The target is a DUF1413 domain-containing protein from Staphylococcus, or possibly one domain of it.

Target sequence: MIKLNQVIKEALKKKTGDRFEIKELFNSDDWEKETPQHRKDLGKEFVDYVENSKDFNLIYRKSDNHKVYERL

Starting nanobody (VHH), numbered sequentially along the chain: QVQLQESGGGLVQAGGSLRLTCALSERPFGLGILGWFRQPPGKEREFVASLNIRKDRTHYTDSVKGRFTISRDNAENTLYLQMNSLKTEDTAVYYCAAYNVGGGSGGDEDEYWGQGTQVTVSS

Predicted complex (target, then binder):
Amino acid sequence: MIKLNQVIKEALKKKTGDRFEIKELFNSDDWEKETPQHRKDLGKEFVDYVENSKDFNLIYRKSDNHKVYERL
Amino acid sequence: QVQLQESGGGLVQAGGSLRLTCALSERPFGLGILGWFRQPPGKEREFVASLNIRKDRTHYTDSVKGRFTISRDNAENTLYLQMNSLKTEDTAVYYCAAYNVGGGSGGDEDEYWGQGTQVTVSS
């Protein structure tokens, strides 16, 4: 089960200026094994982390409700 | 309830400029992202530009970089989009939006939209 600290660890590997969504941080098999609710919970936890972090910026929410982030 | 009202749209020739204004009735609770989106004829609404208030960072879709500038006047609760070097491809209904990022839920009610203003760029 993917946890918030794993999301943060993978996101920190992005270079300054990179844009990303959480699902892009993991291979598709591992991401698709998570339940829809767990993916939603990770999204909520990560945006709260980003809001209090100097490492990332939230850019916008896509029409499918997925968020696009920037590595700072 | 935050209400958003766009103005400043109209008809302009290619190469021209327009400045869109979005008046907010009050500041949204929590930390916010202010943004501009547009809906070209027959297409879905798409991202144009955003301003993250807390981080003081702006972002633009690639097709408008160097031509459009998002800014705000905090004292007037007003968001702007300065559009220069307009192209026919910029023709769309433009919407301003406010999104509260502190809520953490994609399904909550902290996203607010204006009714839109038409921008038409003629060749």
């Amino acid at each position: 089960m993917i946890k918030l600290n794993q999301v943060i660890k993978e996101a920190l590997k992005k270079k300054t200026g990179d844009r990303f969504e959480i699902k892009e941080l993991f291979n598709s098999d591992d991401w698709e094994k998570e339940t829809p609710q767990h993916r939603k919970d990770l999204g909520k936890e990560f945006v709260d982390y980003v809001e209090n972090s100097k490492d990332f910026n939230l850019i916008y929410r896509k029409s499918d409700n997925h968020k696009v982030y920037e590595r700072l | 309830q935050v209400q958003l009202q766009e103005s400043g749209g109209g008809l302009v020739q290619a190469g021209g400029s327009l400045r869109l204004t979005c008046a907010l009735s009050e500041r949204p609770f929590g930390l916010g992202i202010l943004g501009w989106f547009r809906q070209p004829p027959g297409k879905e609404r798409e991202f144009v530009a955003s301003l993250n208030i807390r981080k003081d960072r702006t972002h633009y879709t690639d097709s408008v970089k160097g031509r459009f500038t998002i800014s705000r006047d905090n004292a007037e609760n007003t968001l702007y989009l300065q559009m220069n070097s307009l192209k026919t491809e910029d023709t769309a209904v433009y919407y301003c939006a406010a999104y509260n990022v502190g809520g953490g839920s994609g399904g909550d009610e902290d996203e607010y939209w204006g009714q839109g203003t038409q921008v038409t760029v003629s060749s």

All structures and outcomes reported here are predictions from a structural model and have not been verified by experiment.

The first variant carries E111Y in the binder's CDR3 and is predicted to bind more tightly than the starting design. The original glutamate rests against target Arg61, a strand residue, and forms a salt bridge with it. Tyrosine gives up the charge but stays against the arginine and adds a hydrogen bond to its backbone. Binder Asp110 now pairs with Arg61, while binder Asn52 loses a hydrogen bond to the backbone of target Leu58. The gain plausibly arises because the ring offers the arginine a broad surface while a neighbor supplies the negative charge. This variant becomes the parent sequence, the design on which further mutations are made.

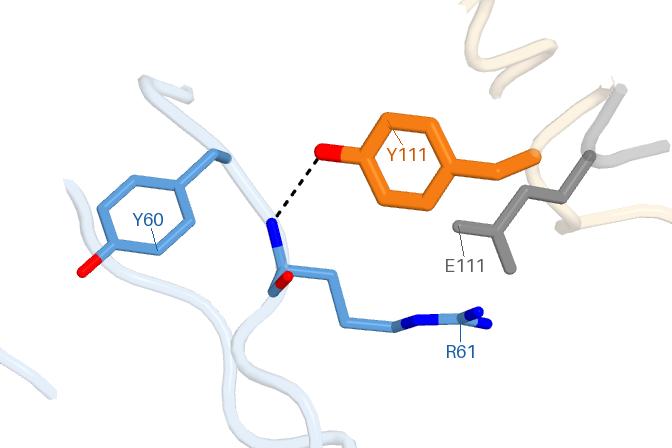
The E111Y site with target Tyr60 and Arg61, showing the old side chain in gray, the new one in orange and target residues in blue. Dashes in these pictures mark polar contacts in a single prediction; a bond that most other predictions lack is treated as absent in the text.

With K55Y in CDR2, the variant underperforms the parent in silico. Binder Lys55 lies along target Asn57 and hydrogen bonds to the backbone of target Val50, Ser53 and Phe56, where a helix gives way to a loop and a strand. A lysine's flexible chain and ammonium group are well suited to such a cluster of backbone oxygens, which tyrosine probably cannot satisfy. The model does not place this variant reliably, so its contacts are unknown. Lys55 is kept.

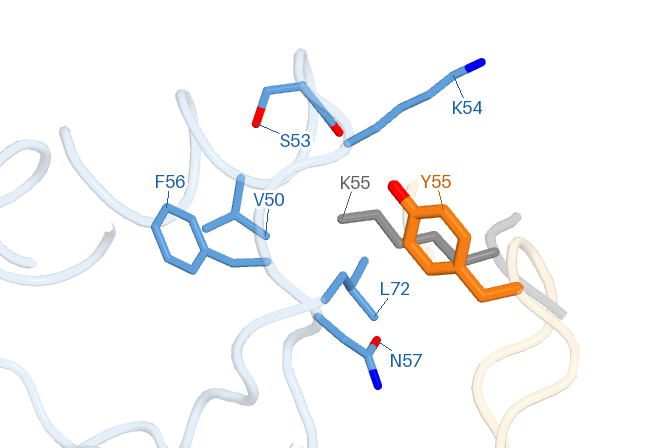
The K55Y site with target Val50, Ser53, Lys54, Phe56, Asn57 and Leu72.

The CDR2 mutation R57N is predicted to weaken binding. In the parent, binder Arg57 lies against target Asn57 and Leu72 and makes a salt bridge with target Glu70. Asparagine is shorter and neutral, so it presumably loses both the reach and the charge pairing, although no dependable arrangement of the complex emerges to show this.

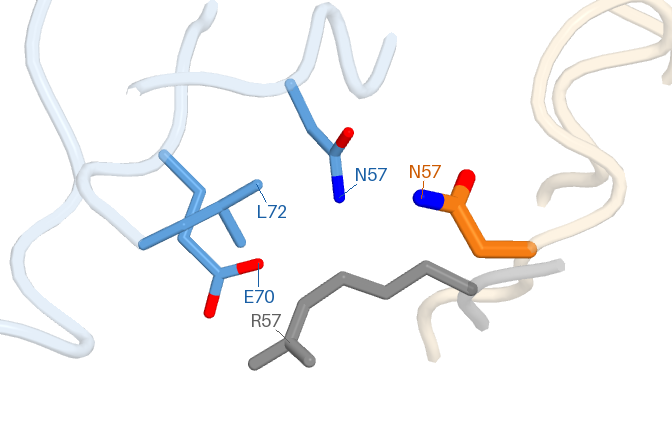
The R57N site with target Asn57, Glu70 and Leu72.

R57Y, at the same position, underperforms the parent by a wide margin in silico. A tyrosine could in principle cover target Leu72, but it cannot replace the salt bridge to Glu70, and its rigid ring may fit poorly where the arginine can bend. The placement of this variant is also uncertain, leaving the size of the loss unexplained. The parent retains Arg57.

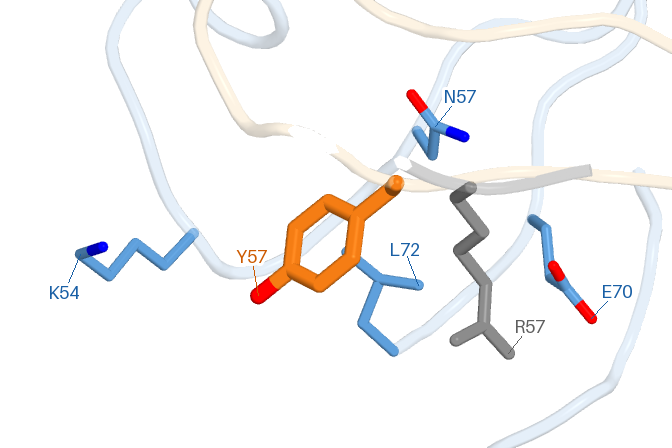
The R57Y site with target Lys54, Asn57, Glu70 and Leu72.

Introducing G103R into CDR3 gives a variant that is predicted to bind more tightly. The glycine has no persistent contact with the target, whereas Arg103 hydrogen bonds through its own backbone to Asp48 and Glu51 on the target helix. Elsewhere in the binder, Leu31 comes to rest on target Leu58, Glu109 gains a salt bridge with target Arg61, and Val101 leaves target Glu51. Since the new bonds at position 103 come from the main chain, the arginine may act by steadying a glycine-rich loop, with its positive charge suiting the acidic surroundings. G103R joins E111Y in the parent sequence.

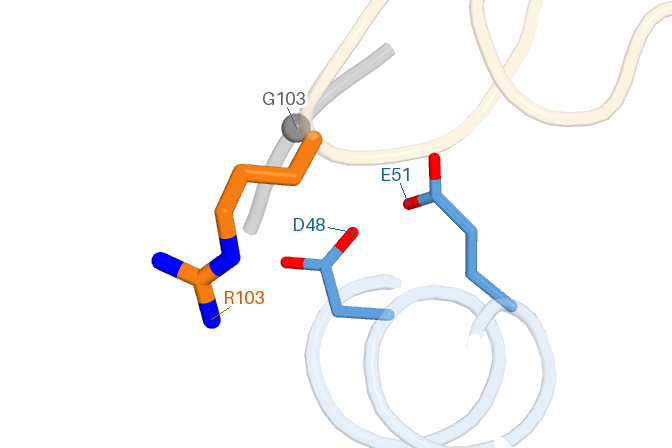
The G103R site with target Asp48 and Glu51.

Y111E restores the original CDR3 glutamate, and the variant is predicted to bind much more weakly than the new parent. The salt bridge with target Arg61 returns, at the expense of the tyrosine's close contact and its hydrogen bond to that residue's backbone. Binder Lys55 gains contact with target Glu51, but binder Leu31 leaves Leu58 and Arg103 loses its bonds to Asp48 and Glu51. This suggests that the contacts gained with G103R depend on Tyr111, which remains in place.

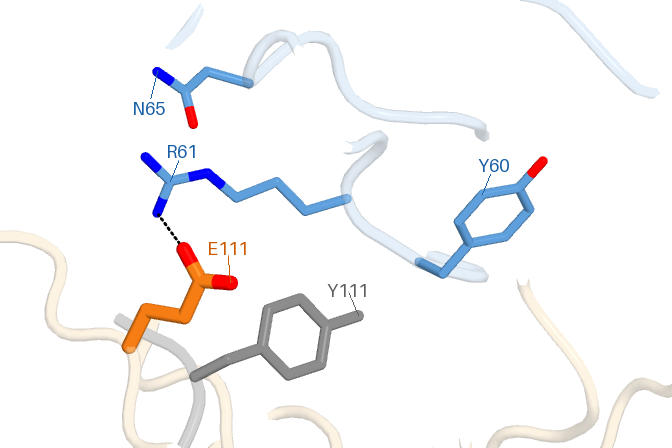
The Y111E site with target Tyr60, Arg61 and Asn65.

The variant carrying R57H in CDR2 underperforms in silico. Histidine still touches target Leu72, but it loses the arginine's contact with target Asn57 and the salt bridge to Glu70. Binder Asn52 also no longer lies against target Asn57. Histidine is short and mostly neutral at physiological pH, so this result, like those for asparagine and tyrosine, points to a need for a long, positively charged side chain. Arg57 stays.

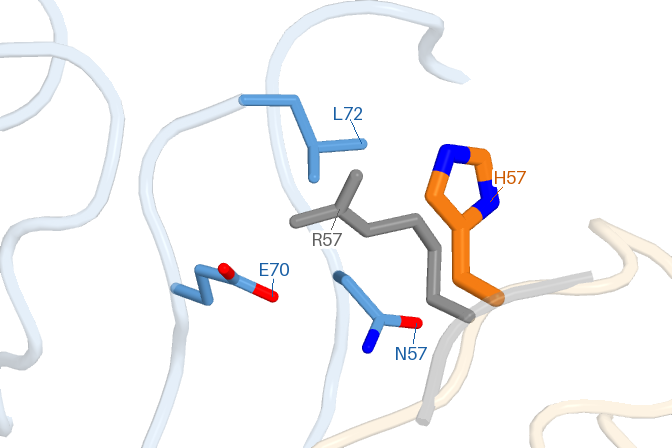
The R57H site with target Asn57, Glu70 and Leu72.

Predicted binding is much weaker with Y111H. The smaller ring still lies against target Arg61 but does not hydrogen bond to its backbone. Binder Leu31 loses contact with target Glu51 and Leu58, and binder Asn52 with the surface of target Asn57, while Val101 moves back onto Glu51. An aromatic ring alone therefore seems insufficient, perhaps because histidine cannot reach as far as the tyrosine hydroxyl.

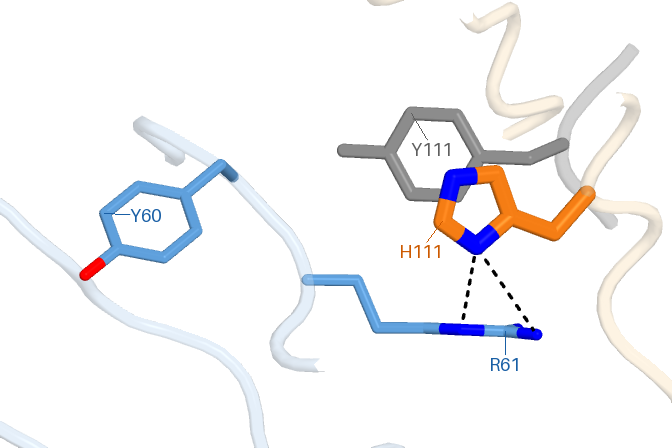
The Y111H site with target Tyr60 and Arg61.

Y111L likewise underperforms the parent heavily in silico. Leucine preserves the contact with target Arg61, but its side chain cannot form a hydrogen bond. Binder Tyr99 and Val101 gain contacts with target Lys67 and Glu51, respectively. Against this, Leu31 leaves target Leu58, framework Phe47 leaves target Ile59, and Arg103 loses its bond to Asp48. Nonpolar bulk apparently does not hold the interface as tyrosine does, and the mutation is dropped.

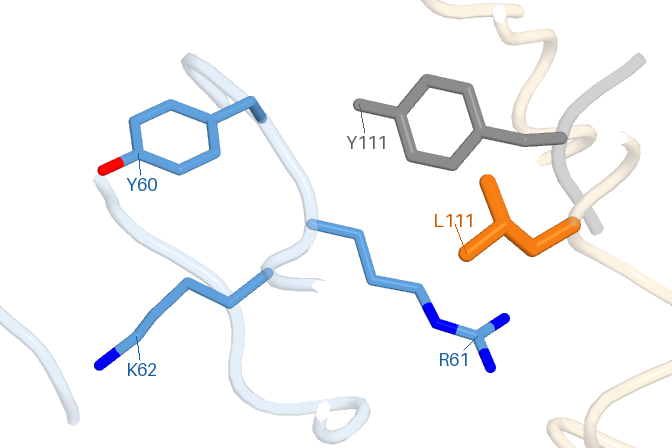
The Y111L site with target Tyr60, Arg61 and Lys62.

Another CDR3 mutation, Y99R, gives a variant that is predicted to bind far more weakly. In the parent lineage, binder Tyr99 sits against target Leu58 and Arg61. An arginine here would remove the ring and bring a positive charge close to target Arg61 and Lys67. Repulsion is a reasonable explanation, though the modelled complex is too uncertain to confirm it. Tyr99 is retained.

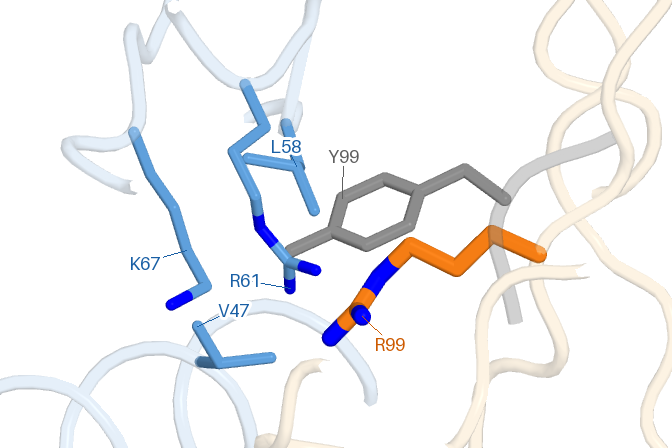
The Y99R site with target Val47, Leu58, Arg61 and Lys67.

With Y111D, the variant falls far below the parent in silico. Aspartate both touches target Arg61 and forms a salt bridge with it, yet the hydrogen bond to its backbone is missing. Binder Leu31 again separates from target Glu51 and Leu58, and Arg103 loses its bond to Asp48. Together with the glutamate result, this implies that charge pairing at position 111 is worth less than the fit of tyrosine, which the parent keeps.

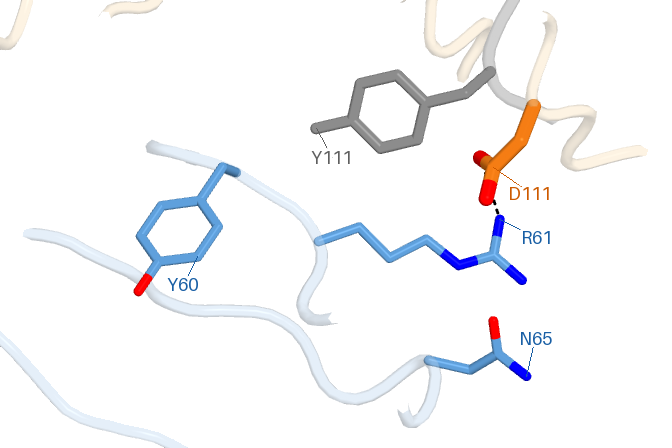
The Y111D site with target Tyr60, Arg61 and Asn65.

R103D reverses the charge at CDR3 position 103 and is predicted to weaken binding. The backbone hydrogen bonds to target Asp48 and Glu51 disappear, and the aspartate finds no lasting partner. Binder Leu31 also loses Glu51 and Leu58, and Glu109 loses its salt bridge with target Arg61. Aspartate has the same main-chain groups as arginine, so the side chain seems to govern whether the loop can approach, and a negative charge is probably repelled by the acidic helix. Arg103 remains.

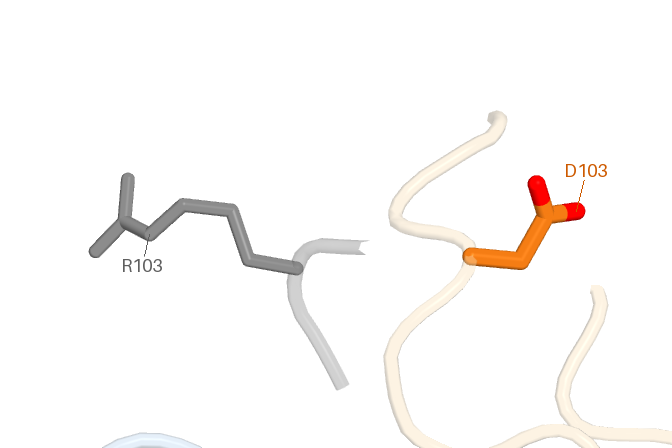
The R103D site, with the parent overlaid on the variant's pose and no target residue near enough to be drawn.

The CDR1 mutation L31I produces a variant that is expected to bind much more weakly. Binder Leu31 rests on target Glu51 and Leu58, between helix and strand, whereas isoleucine maintains no contact with the target. Although Val101 regains Glu51, Arg103 loses its bonds to Asp48 and Glu51, and Glu109 its salt bridge to Arg61. The two side chains have the same size and similar hydrophobicity, so shape is the likely cause: isoleucine branches closer to the backbone and may alter how CDR1 sits beside CDR3. Leucine is kept.

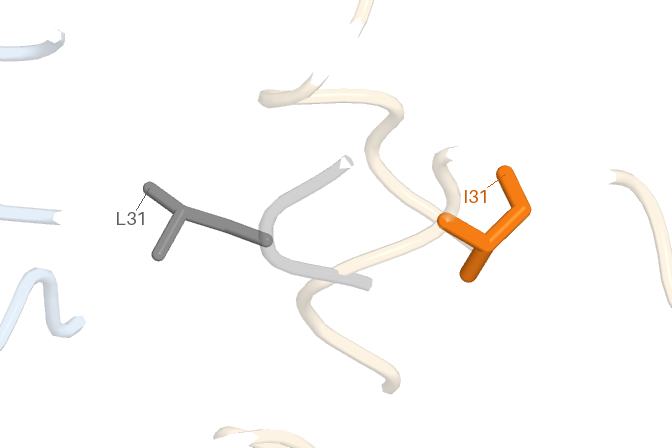
The L31I site, with the parent superimposed on the variant's pose and no target residue within drawing range.

N52Q lengthens a CDR2 side chain, and the variant markedly underperforms in silico. Binder Asn52 lies against target Asn57 and hydrogen bonds to it. Glutamine offers the same amide one methylene further out, which may overshoot a closely spaced partner. The model cannot settle on a position for this variant, so the explanation is tentative, and the parent keeps its asparagine.

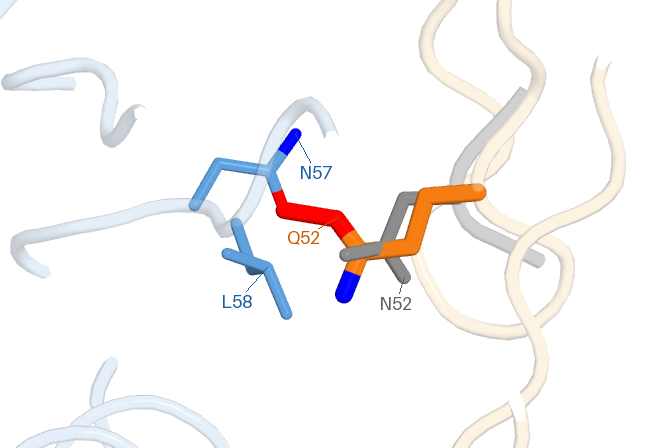
The N52Q site with target Asn57 and Leu58.

Weaker binding is predicted for G104H in CDR3. The glycine only grazes target Glu51, and histidine establishes no stable contact in its place. Binder Leu31 loses Glu51 and Leu58, and the neighboring Arg103 loses its bond to Asp48. Glycine may allow a loop conformation, or a close approach to the helix, that a bulky residue prevents. The mutation is not carried forward.

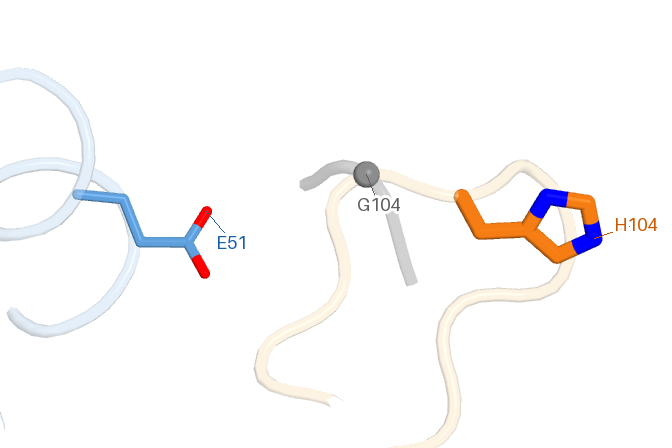
The G104H site with target Glu51.

The V101E variant, also altered in CDR3, is predicted to bind far more weakly than the parent. Binder Val101 makes a nonpolar contact with Val47 on the target helix. Glutamate would put a charge against that hydrophobic side chain and near the acidic Glu51, both of which are likely to be costly. Its actual contacts cannot be read from the uncertain model, and Val101 stays.

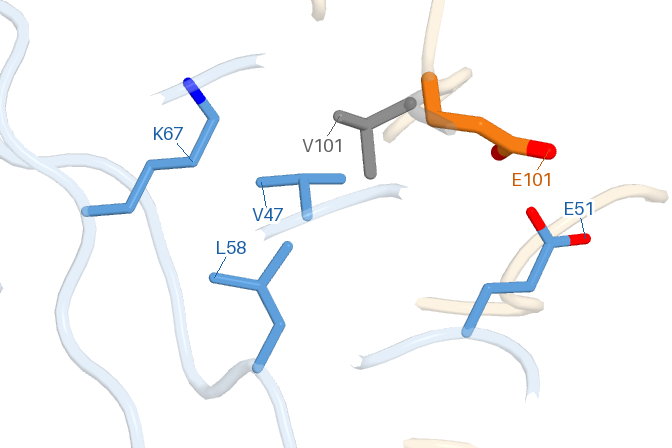
The V101E site with target Val47, Glu51, Leu58 and Lys67.

Y111W underperforms the parent substantially in silico. Tryptophan has a larger aromatic surface to offer target Arg61, but its hydrogen-bond donor lies in a different place from the tyrosine hydroxyl, and no trustworthy binding geometry is obtained. Taken with the acidic, aliphatic and smaller aromatic replacements, this suggests that the site favors tyrosine's particular combination of ring and polar tip. Tyr111 is retained.

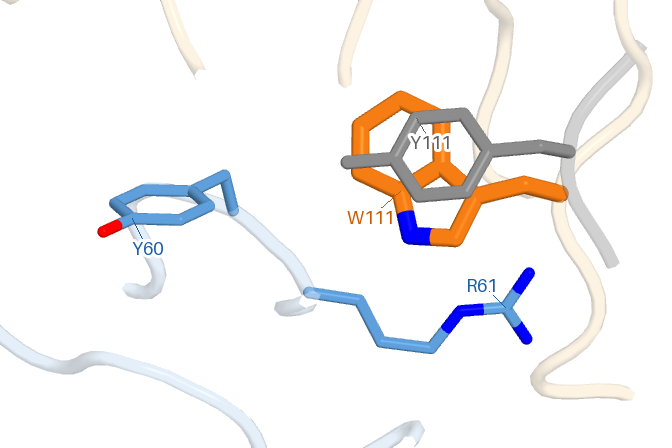
The Y111W site with target Tyr60 and Arg61.

E109D shortens an acidic CDR3 side chain, and the variant outperforms the parent in silico. Binder Glu109 forms salt bridges with target Arg61 and Lys67. Aspartate preserves both and adds a hydrogen bond from its own backbone to Arg61. The shorter side chain may draw the loop closer to this basic patch while leaving the charge pairing intact. The mutation is adopted.

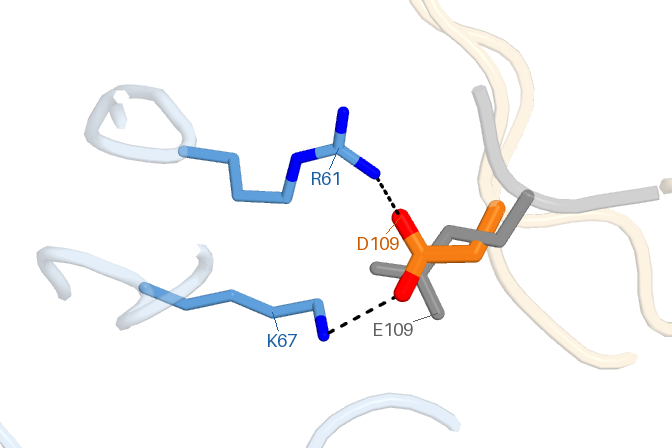
The E109D site with target Arg61 and Lys67.

The best design overall combines E111Y, G103R and E109D, all in CDR3. It is predicted to bind much more tightly than the starting nanobody, although the modelled interface carries only moderate confidence.

Final sequence: QVQLQESGGGLVQAGGSLRLTCALSERPFGLGILGWFRQPPGKEREFVASLNIRKDRTHYTDSVKGRFTISRDNAENTLYLQMNSLKTEDTAVYYCAAYNVGRGSGGDDDYYWGQGTQVTVSS

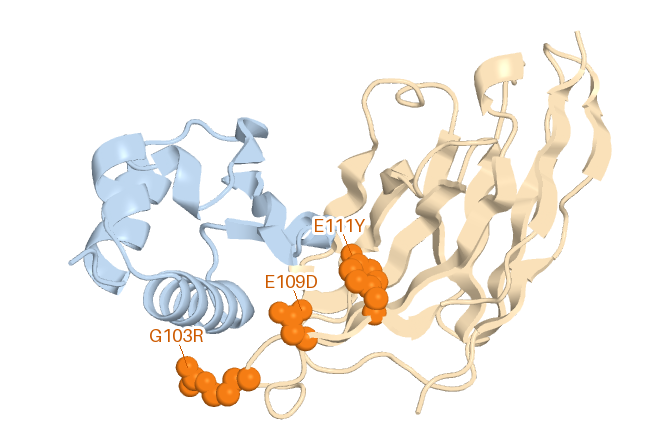
The complete final complex, with the target in pale blue, the binder in pale orange and the side chains that differ from the start as orange spheres.

The predictions favor a binder that matches each part of this target in both charge and shape. At the basic patch formed by target Arg61 and Lys67, they favor a short acidic residue at binder position 109 and tyrosines at 99 and 111, with Tyr111 also bonding to the target backbone. Along the target helix, they favor arginine at 103 and glycine at 104, whose backbones bond to the acidic Asp48 and Glu51 surface, and a small nonpolar residue at 101 against Val47. Leucine at binder position 31 spans target Glu51 and Leu58.

In CDR2, the preferred residues are asparagine at 52 against target Asn57, lysine at 55 for the backbone at the end of the helix, and arginine at 57 to reach Leu72 and Glu70. Binder Ile33, Phe37, Phe47, Ser50 and His59 line the target strand from Leu58 to Tyr60, and binder Arg54 pairs with target Glu51, but these positions are not varied, so their preferences remain open.

The predictions disfavor acidic residues facing the helix, a positive charge at position 99, bulk at 104, and every tested replacement of Lys55, Arg57 or Tyr111. They also caution against assuming that a conservative mutation is harmless, since a shifted branch at position 31 or an extra methylene at 52 is enough to weaken predicted binding sharply.